The target is a Roadblock/LAMTOR2 domain-containing protein from Hymenobacter, possibly a single domain of it: MRIPFLNQLVVKKITGDAVGASRSSAEALIRDLLRELPELVAVAVMDTASSKMVAAYTATAKFDPYKLPTRSTDLFRGLQRMLGAPWLQGQQVNDLVLVLDEQLHCLRPLSQGRQICYLVVLLADTNMSLVRDVLRRHTY

The starting design is an 81-residue minibinder: NKKGGPRRLRRLLIFAFWLDRDGDRRVLIIPVLFLQQGDDITVLDAAAILINLDTGDTQRFEADMRVTGDRVNLALTPIPN

Here is the predicted structure of the unmutated complex.
Amino acid sequence: MRIPFLNQLVVKKITGDAVGASRSSAEALIRDLLRELPELVAVAVMDTASSKMVAAYTATAKFDPYKLPTRSTDLFRGLQRMLGAPWLQGQQVNDLVLVLDEQLHCLRPLSQGRQICYLVVLLADTNMSLVRDVLRRHTY
Amino acid sequence: NKKGGPRRLRRLLIFAFWLDRDGDRRVLIIPVLFLQQGDDITVLDAAAILINLDTGDTQRFEADMRVTGDRVNLALTPIPN
């Protein structure tokens, strides 16, 4: 049973499968993003090797943090595999941005590529450069 | 049944990969047209263009993107200028 407003204010929504230092770093990132991005819809930090959820937050029950970050992580890895091609050789992938249904999705590697952060914000009252910069500044 | 099945939605998704090498900045843009039916994703069309942000030079690619369950595979083949 949900009590309007009070349930959302009292219940912590940061979830995840990890513990210890790995979880703590991801939660700190999520808290920083929540503070700087009032349009934040969802954020997930995932382990790249296992695709396990380290920590996640969603403002709405309709967002499934396990499906979209996994597919985007696969795209990021696919691009990384193509870095040996002549046209990408020597390039470093900083981040991935997607635009879908007035949402901005931003994906960025963390922890030297051991983790990936997937961030979703509403485009209203924000822009791509701002969101990319906020995420970059809190990257670990 | 076409009226009793999950709704089929045609959607456009634009990926932008921001790339950097010692100040040599590029963006790889991949527009993807896909059909969504519940949790199932079928890619209908995809293309890719790489833009050098300092020079404006571009390289186009044929894009083959396939979604199988929770996995995605992407392959890019340069299109000659």

The site on the target includes a strand running from Asn94 to Leu100, the loop from Trp87 to Val93 that leads into it, and helical residues between Lys67 and Leu83. Met128 and Arg132 contribute from another helical stretch.

All structures and binding changes described here are computational predictions rather than experimental observations. Each variant is made from the current lead, the best design up to that point, and is compared with it. The first lead is the starting design, which the model cannot place reliably on the target.

## Variant 1: Arg11→Lys

Arg11 lies in the binder's first strand and has no defined contacts. Following Arg11→Lys, predicted binding is essentially unaltered. The exchange keeps a long, positively charged side chain, and the placement remains uncertain. The starting design stays the lead.

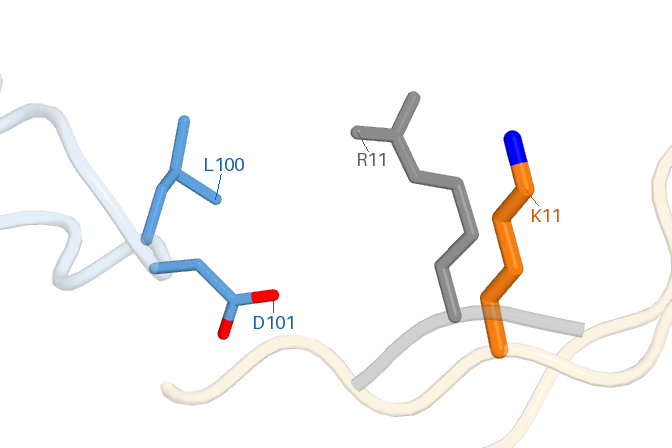
Arg11→Lys near Leu100 and Asp101, with the old side chain in gray, the new one in orange and target residues in blue. Dashes in these pictures mark polar contacts in a single prediction; the text goes by what most predictions agree on, which may be fewer bonds.

## Variant 2: Trp18→Asn/Phe61→Tyr

These aromatic residues sit in the binder's first and fifth strands, with no known partners. Relative to the current lead, the pair is predicted to disfavor complex formation. Asparagine gives up a large ring and tyrosine adds a hydroxyl, but without a dependable structure neither can be singled out.

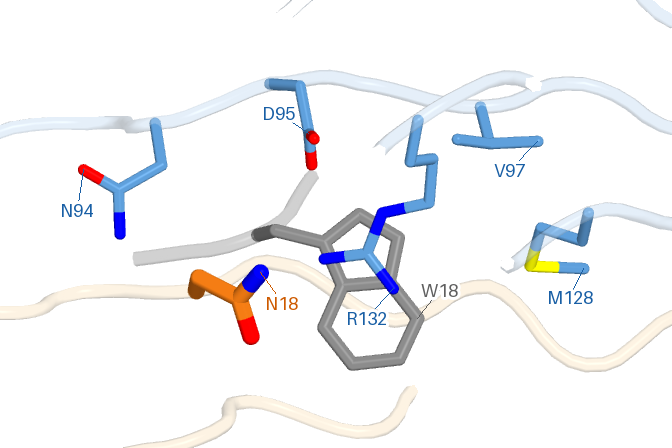
Trp18→Asn, with target Asn94, Asp95, Val97, Met128 and Arg132.

## Variant 3: Leu76→Asn

Leu76 is a hydrophobic residue of the binder's sixth strand, again without assigned contacts. In the Leu76→Asn variant, the modelled interaction is weakened. No clear binding mode emerges, although asparagine is generally less suited than leucine both to strands and to burial.

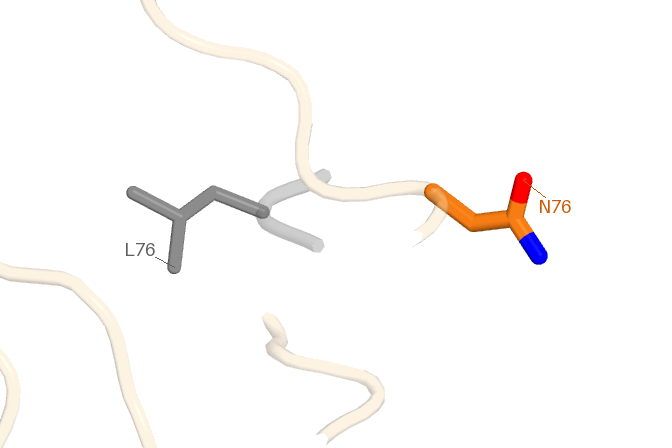
Leu76→Asn, with the earlier binder overlaid on the new pose and no target residue close enough to show.

## Variant 4: Arg71→Val

The binder's Arg71, also in the sixth strand, has no established partner. Putting valine here is expected to make binding weaker. The substitution removes a positive charge and shortens the side chain, but no contacts are available to explain the loss.

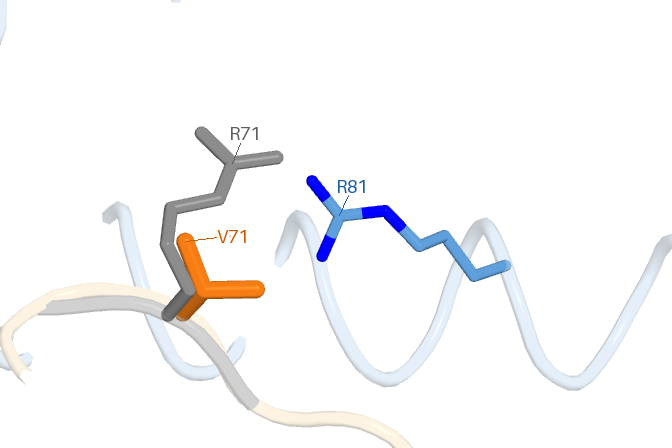
Arg71→Val near target Arg81, with the earlier binder overlaid on the new pose.

## Variant 5: Asp20→Ser/Val72→Gln

Binder Asp20 is in the first strand and Val72 in the sixth, and what they touch is unknown. Placed together in the current lead, these substitutions appear unfavorable to predicted binding. One removes a charge and the other makes a hydrophobic position polar, and their effects cannot be separated.

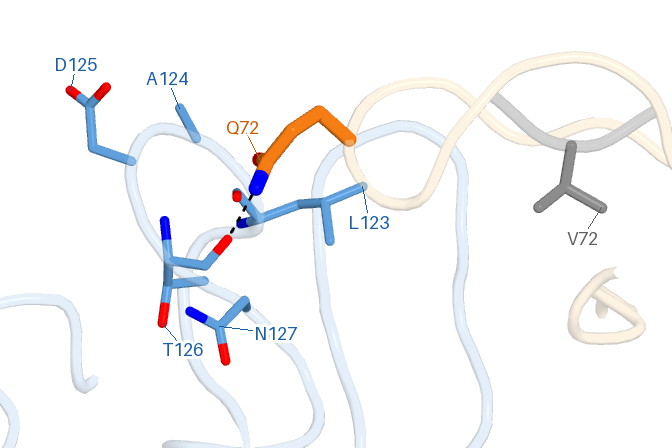
Val72→Gln beside target residues Leu123 to Asn127, with the earlier binder overlaid on the new pose.

## Variant 6: Arg21→Glu/Asp39→Glu

Both binder positions lie in loops and have no defined contacts. With Arg21→Glu/Asp39→Glu, computed binding is down against the current lead. The charge reversal at 21 is chemically the larger change, but the complex is too uncertain to show which substitution matters.

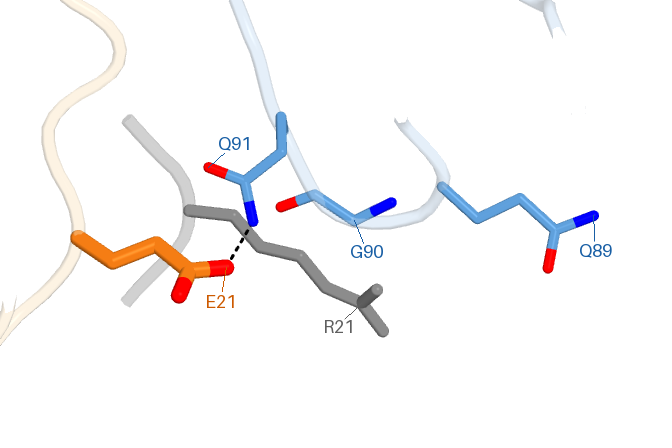
Arg21→Glu, with target Gln89, Gly90 and Gln91.

## Variant 7: Phe61→Ile

Here the binder's Phe61, still without a known partner, is changed alone. Following Phe61→Ile, predicted binding is reduced. Isoleucine is hydrophobic too, so the size or flat shape of the ring may matter, though there is no reliable structure to confirm this.

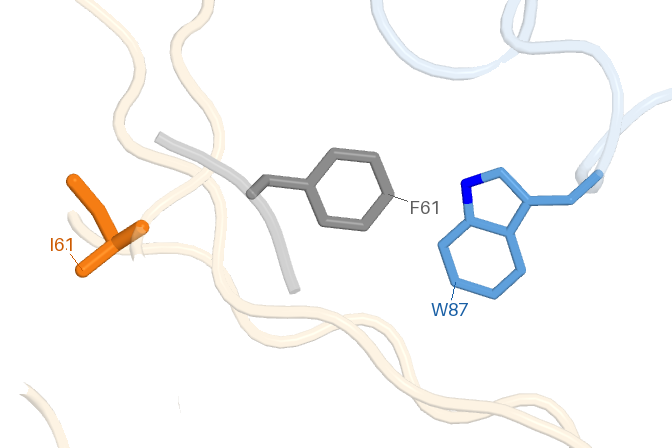
Phe61→Ile, with target Trp87.

## Variant 8: Arg71→Leu/Asn73→Ser

These residues lie close together in the binder's sixth strand, neither with assigned contacts. Relative to the current lead, the pair seems to disfavor complex formation in the model, and the placement stays unresolved. Both variants lacking the binder's Arg71 have lost ground, although Asn73→Ser may contribute here.

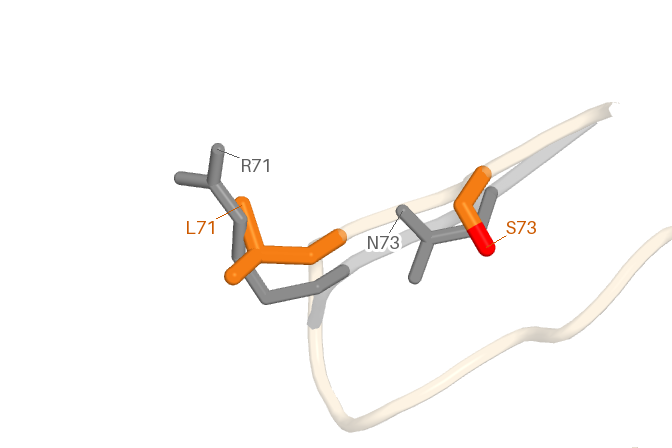
Arg71→Leu/Asn73→Ser, with the earlier binder overlaid on the new pose and no target residue within range.

## Variant 9: Val67→Ala

Val67, in the binder's fifth strand, has no identifiable partner. In the Val67→Ala variant, the predicted interaction is weakened. Alanine offers less hydrophobic surface and favors strands less than valine does, but no contacts support either explanation. The starting design remains the lead.

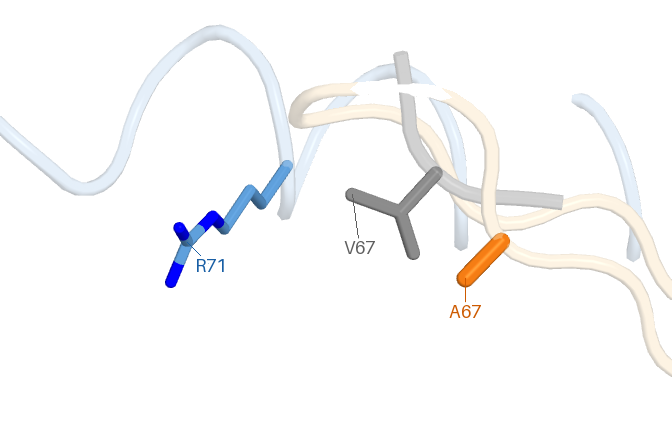
Val67→Ala, with target Arg71.

## Variant 10: Leu13→Lys/Trp18→Phe

Both positions belong to the binder's first strand, whose contacts are so far undefined. Adding Leu13→Lys/Trp18→Phe is predicted to make binding much tighter, and this variant becomes the current lead.

A well-defined complex now appears, with the binder's first strand running along the target's strand. Phe18 forms backbone hydrogen bonds with target Asn94 and Asp95, while also resting against Asp95, Val97, Met128 and Arg132. Lys13 lies against target Leu98 and Leu100, presumably using the hydrocarbon part of its side chain. The smaller ring at 18 may let the two backbones approach closely enough to pair, but the gain belongs to the two substitutions jointly.

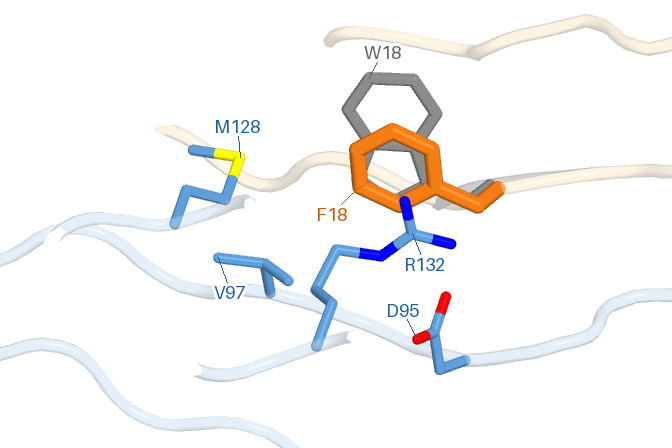
Trp18→Phe, with target Asp95, Val97, Met128 and Arg132.

## Variant 11: Phe18→Leu/Asp20→Asn

Binder Phe18 makes the contacts just described, and Asp20 forms a backbone hydrogen bond with target Gln92. When placed in the current lead, this pair appears highly unfavorable to predicted binding, and the defined complex is lost. Both new residues could still make backbone bonds, so the cause probably lies in the side chains. Leucine may fill the ring's space poorly, or the charge of Asp20 may be needed.

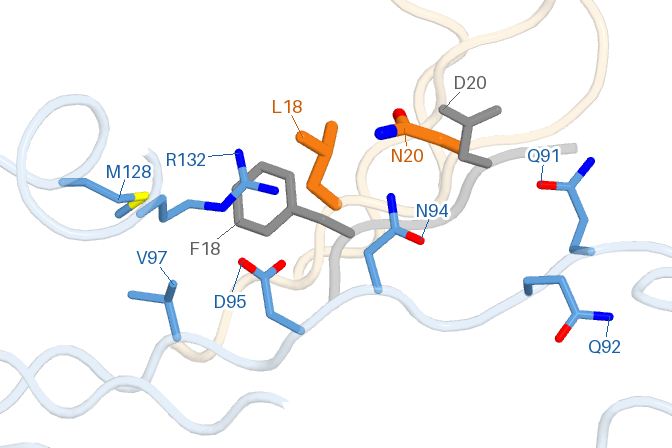
Phe18→Leu/Asp20→Asn overlaid on the earlier design's pose, with target residues including Gln92, Asp95, Val97, Met128 and Arg132.

## Variant 12: Leu28→Ile/Arg71→Tyr

Leu28, in the binder's second strand, touches target Leu79, and the binder's Arg71 forms a salt bridge with target Asp74. With both replaced, computed binding falls far below that of the current lead, and the binder no longer has a reliable position. Tyrosine cannot supply the charge for the salt bridge, while isoleucine branches closer to the backbone and may meet Leu79 less well. Either change could be responsible.

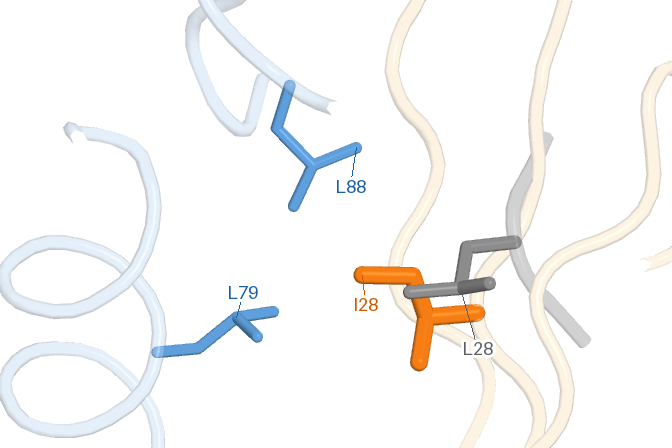
Leu28→Ile, with target Leu79 and Leu88.

## Variant 13: Arg26→Asp

Arg26 extends from the binder's second strand to lie against target Gln91. Following Arg26→Asp, predicted binding is sharply reduced, and the model can no longer settle on a complex. Aspartate is much shorter and oppositely charged, so either lost reach or altered electrostatics could contribute. The contact with Gln91 alone hardly explains so large an effect.

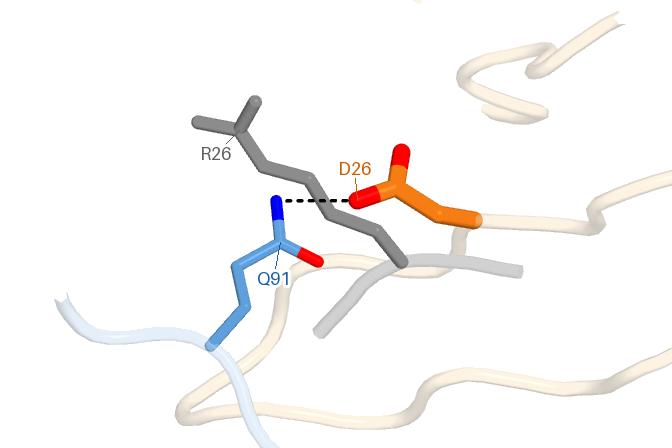
Arg26→Asp, with target Gln91.

## Variant 14: Leu19→Val

Leu19, in the binder's first strand, rests against target Val93. Relative to the current lead, Leu19→Val is predicted to favor complex formation strongly. It becomes the new lead, retaining Lys13 and Phe18.

Val19 itself only grazes target Gly90, Gln91, Gln92 and Asn94, but the binder shifts. Its Leu12 replaces Lys13 against target Leu98 and Leu100, and Lys13 takes over from Ile14 in backbone bonding to target Val99. Binder Phe17 assumes the former contacts of Phe18, which now meets target Leu83, Leu88 and Gly90. Binder Arg10 gains a contact with target Leu100 and a salt bridge to Asp101.

In effect, the strand pairing slips by one residue. The benefit probably comes from this new register, which gives both phenylalanines hydrophobic partners, rather than from the valine's own contacts.

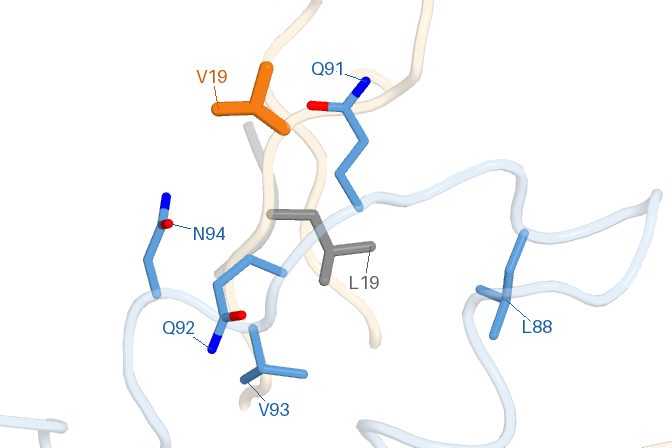
Leu19→Val, with target Leu88, Gln91, Gln92, Val93 and Asn94.

## Variant 15: Phe17→Tyr

Binder Phe17 now forms backbone hydrogen bonds with target Asn94 and Asp95 and lies against Asp95, Val97, Met128 and Arg132. In the Phe17→Tyr variant, the modelled interaction is preserved at about the same strength. Tyrosine keeps the backbone bonds and the contacts with Asp95 and Arg132, but loses those with Val97 and Met128. These polar neighbors may accommodate the hydroxyl well enough to offset the loss. The lead keeps Phe17.

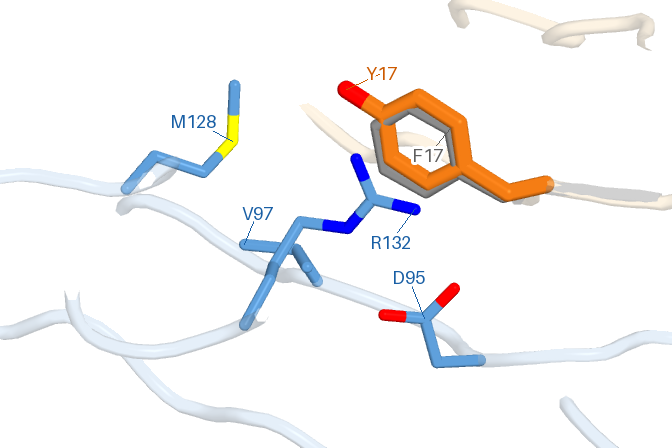
Phe17→Tyr, with target Asp95, Val97, Met128 and Arg132.

## Variant 16: Gly69→Ser/Pro78→Asn

The backbone of Gly69, in a binder loop, hydrogen-bonds to target Arg71. Pro78, in the sixth strand, sits against target Trp87. Making both substitutions is expected to leave binding much weaker, and no dependable complex remains. Serine may restrict a loop shape that glycine allows, and asparagine lacks the nonpolar ring that proline presents to tryptophan. The variant does not distinguish these possibilities.

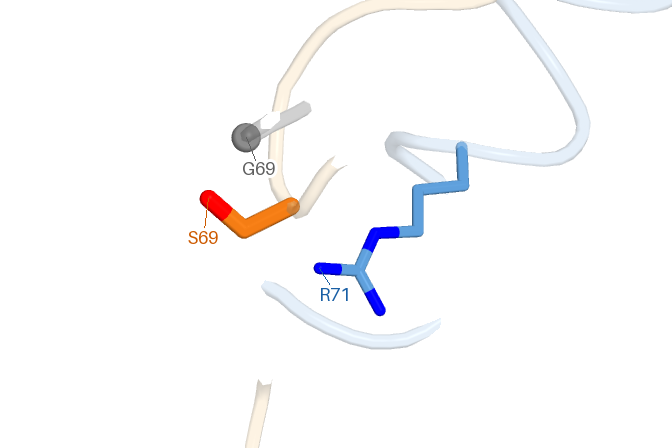
Gly69→Ser overlaid on the earlier design's pose, with target Arg71.

## Variant 17: Ile41→Val

Ile41, in the binder's third strand, lies against target Arg71. When placed in the current lead, Ile41→Val appears very unfavorable to predicted binding, and the binder's position becomes uncertain. Valine is only one carbon smaller. That carbon may be needed to reach the arginine or to support the binder's fold, but the contacts do not account for the size of the loss.

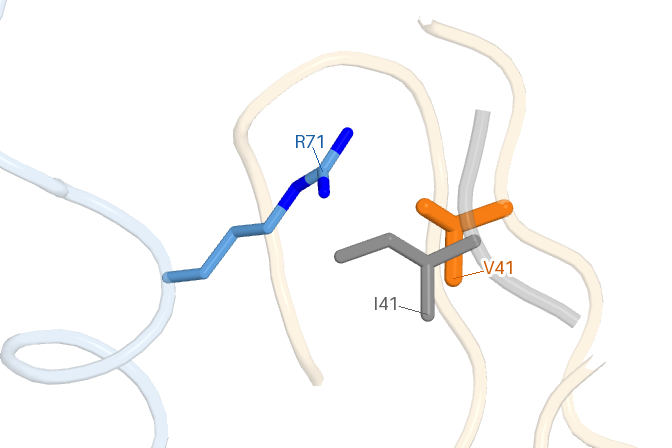
Ile41→Val, with target Arg71.

## Variant 18: Phe18→Trp

This substitution restores the starting residue at binder position 18, where phenylalanine now touches target Leu83, Leu88 and Gly90. With Phe18→Trp, computed binding is far down against the current lead, and the defined interface disappears. The larger indole ring probably does not fit between the target's helix and loop. This agrees with variant 10, although the strand register there was different.

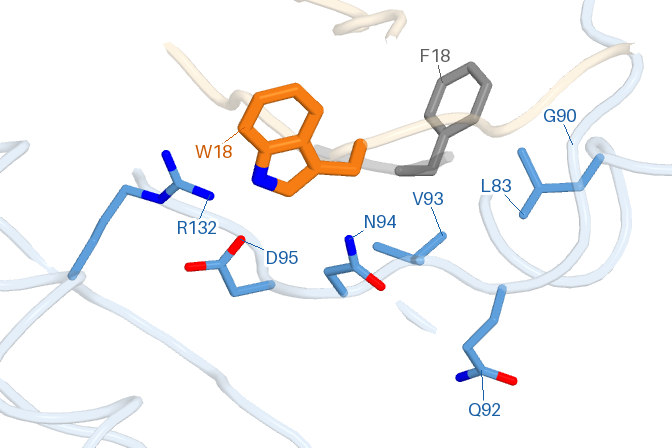
Phe18→Trp overlaid on the earlier design's pose, with target residues including Leu83, Gly90 and Val93.

## Variant 19: Phe18→Trp/Ala75→Ser

The same replacement of Phe18 is combined with a change at Ala75, in the binder's sixth strand, which makes only slight contact with target Met82. Following the two substitutions, predicted binding is greatly reduced, again without a reliable complex. Tryptophan alone is enough to cause such a loss. Serine does not rescue it, and its own effect remains unknown.

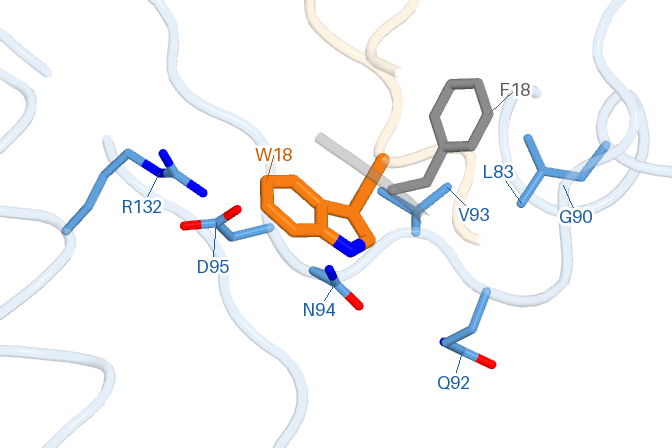
Phe18→Trp from the double variant, overlaid on the earlier design's pose, with target residues including Leu83, Gly90 and Val93.

## The best design

The best design is variant 14, which carries Leu13→Lys/Trp18→Phe/Leu19→Val. It is predicted to bind far better than the starting design, through an interface modelled with confidence.

Its sequence is: NKKGGPRRLRRLKIFAFFVDRDGDRRVLIIPVLFLQQGDDITVLDAAAILINLDTGDTQRFEADMRVTGDRVNLALTPIPN

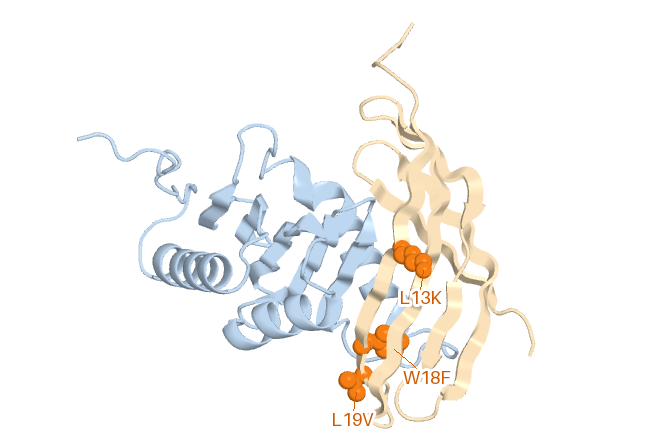
The final complex, with the target in pale blue, the binder in pale orange and the side chains that differ from the start as orange spheres.

## What the target asks of a binder

The predictions favor a binder strand that pairs with the target's strand, with the backbones of binder residues 13, 15 and 17 bonding to target Val99, Val97 and Asn94/Asp95. On one face, Phe15 and Phe17 cover target Val99, Val97 and Met128, and position 17 accepts tyrosine as well. On the other, Leu12, Ile14 and Phe18 meet the target's leucines. Position 18 favors phenylalanine, and valine at 19 is preferred to leucine, apparently because of the register it allows. Arg10 adds a positive charge opposite target Asp101.

Beyond this strand, the model places nonpolar binder side chains against the target's helix and loop: Ile41, Val67 and Val72 at Arg71, Leu74 and Leu76 at Met82, Leu50 at Leu88, and Phe61 and Pro78 at Trp87. The binder's backbone at Asp39 and Gly69 also hydrogen-bonds to target Arg71. Of these positions, only Ile41 is tested alone in the final arrangement.

The predictions argue against tryptophan at binder position 18, valine at 41 and, in the earlier register, aspartate at 26. More tentatively, they favor keeping the binder's Arg71, its Gly69/Pro78 pair and its hydrophobic residues at 61, 67 and 76, since that evidence comes from paired substitutions or uncertain structures.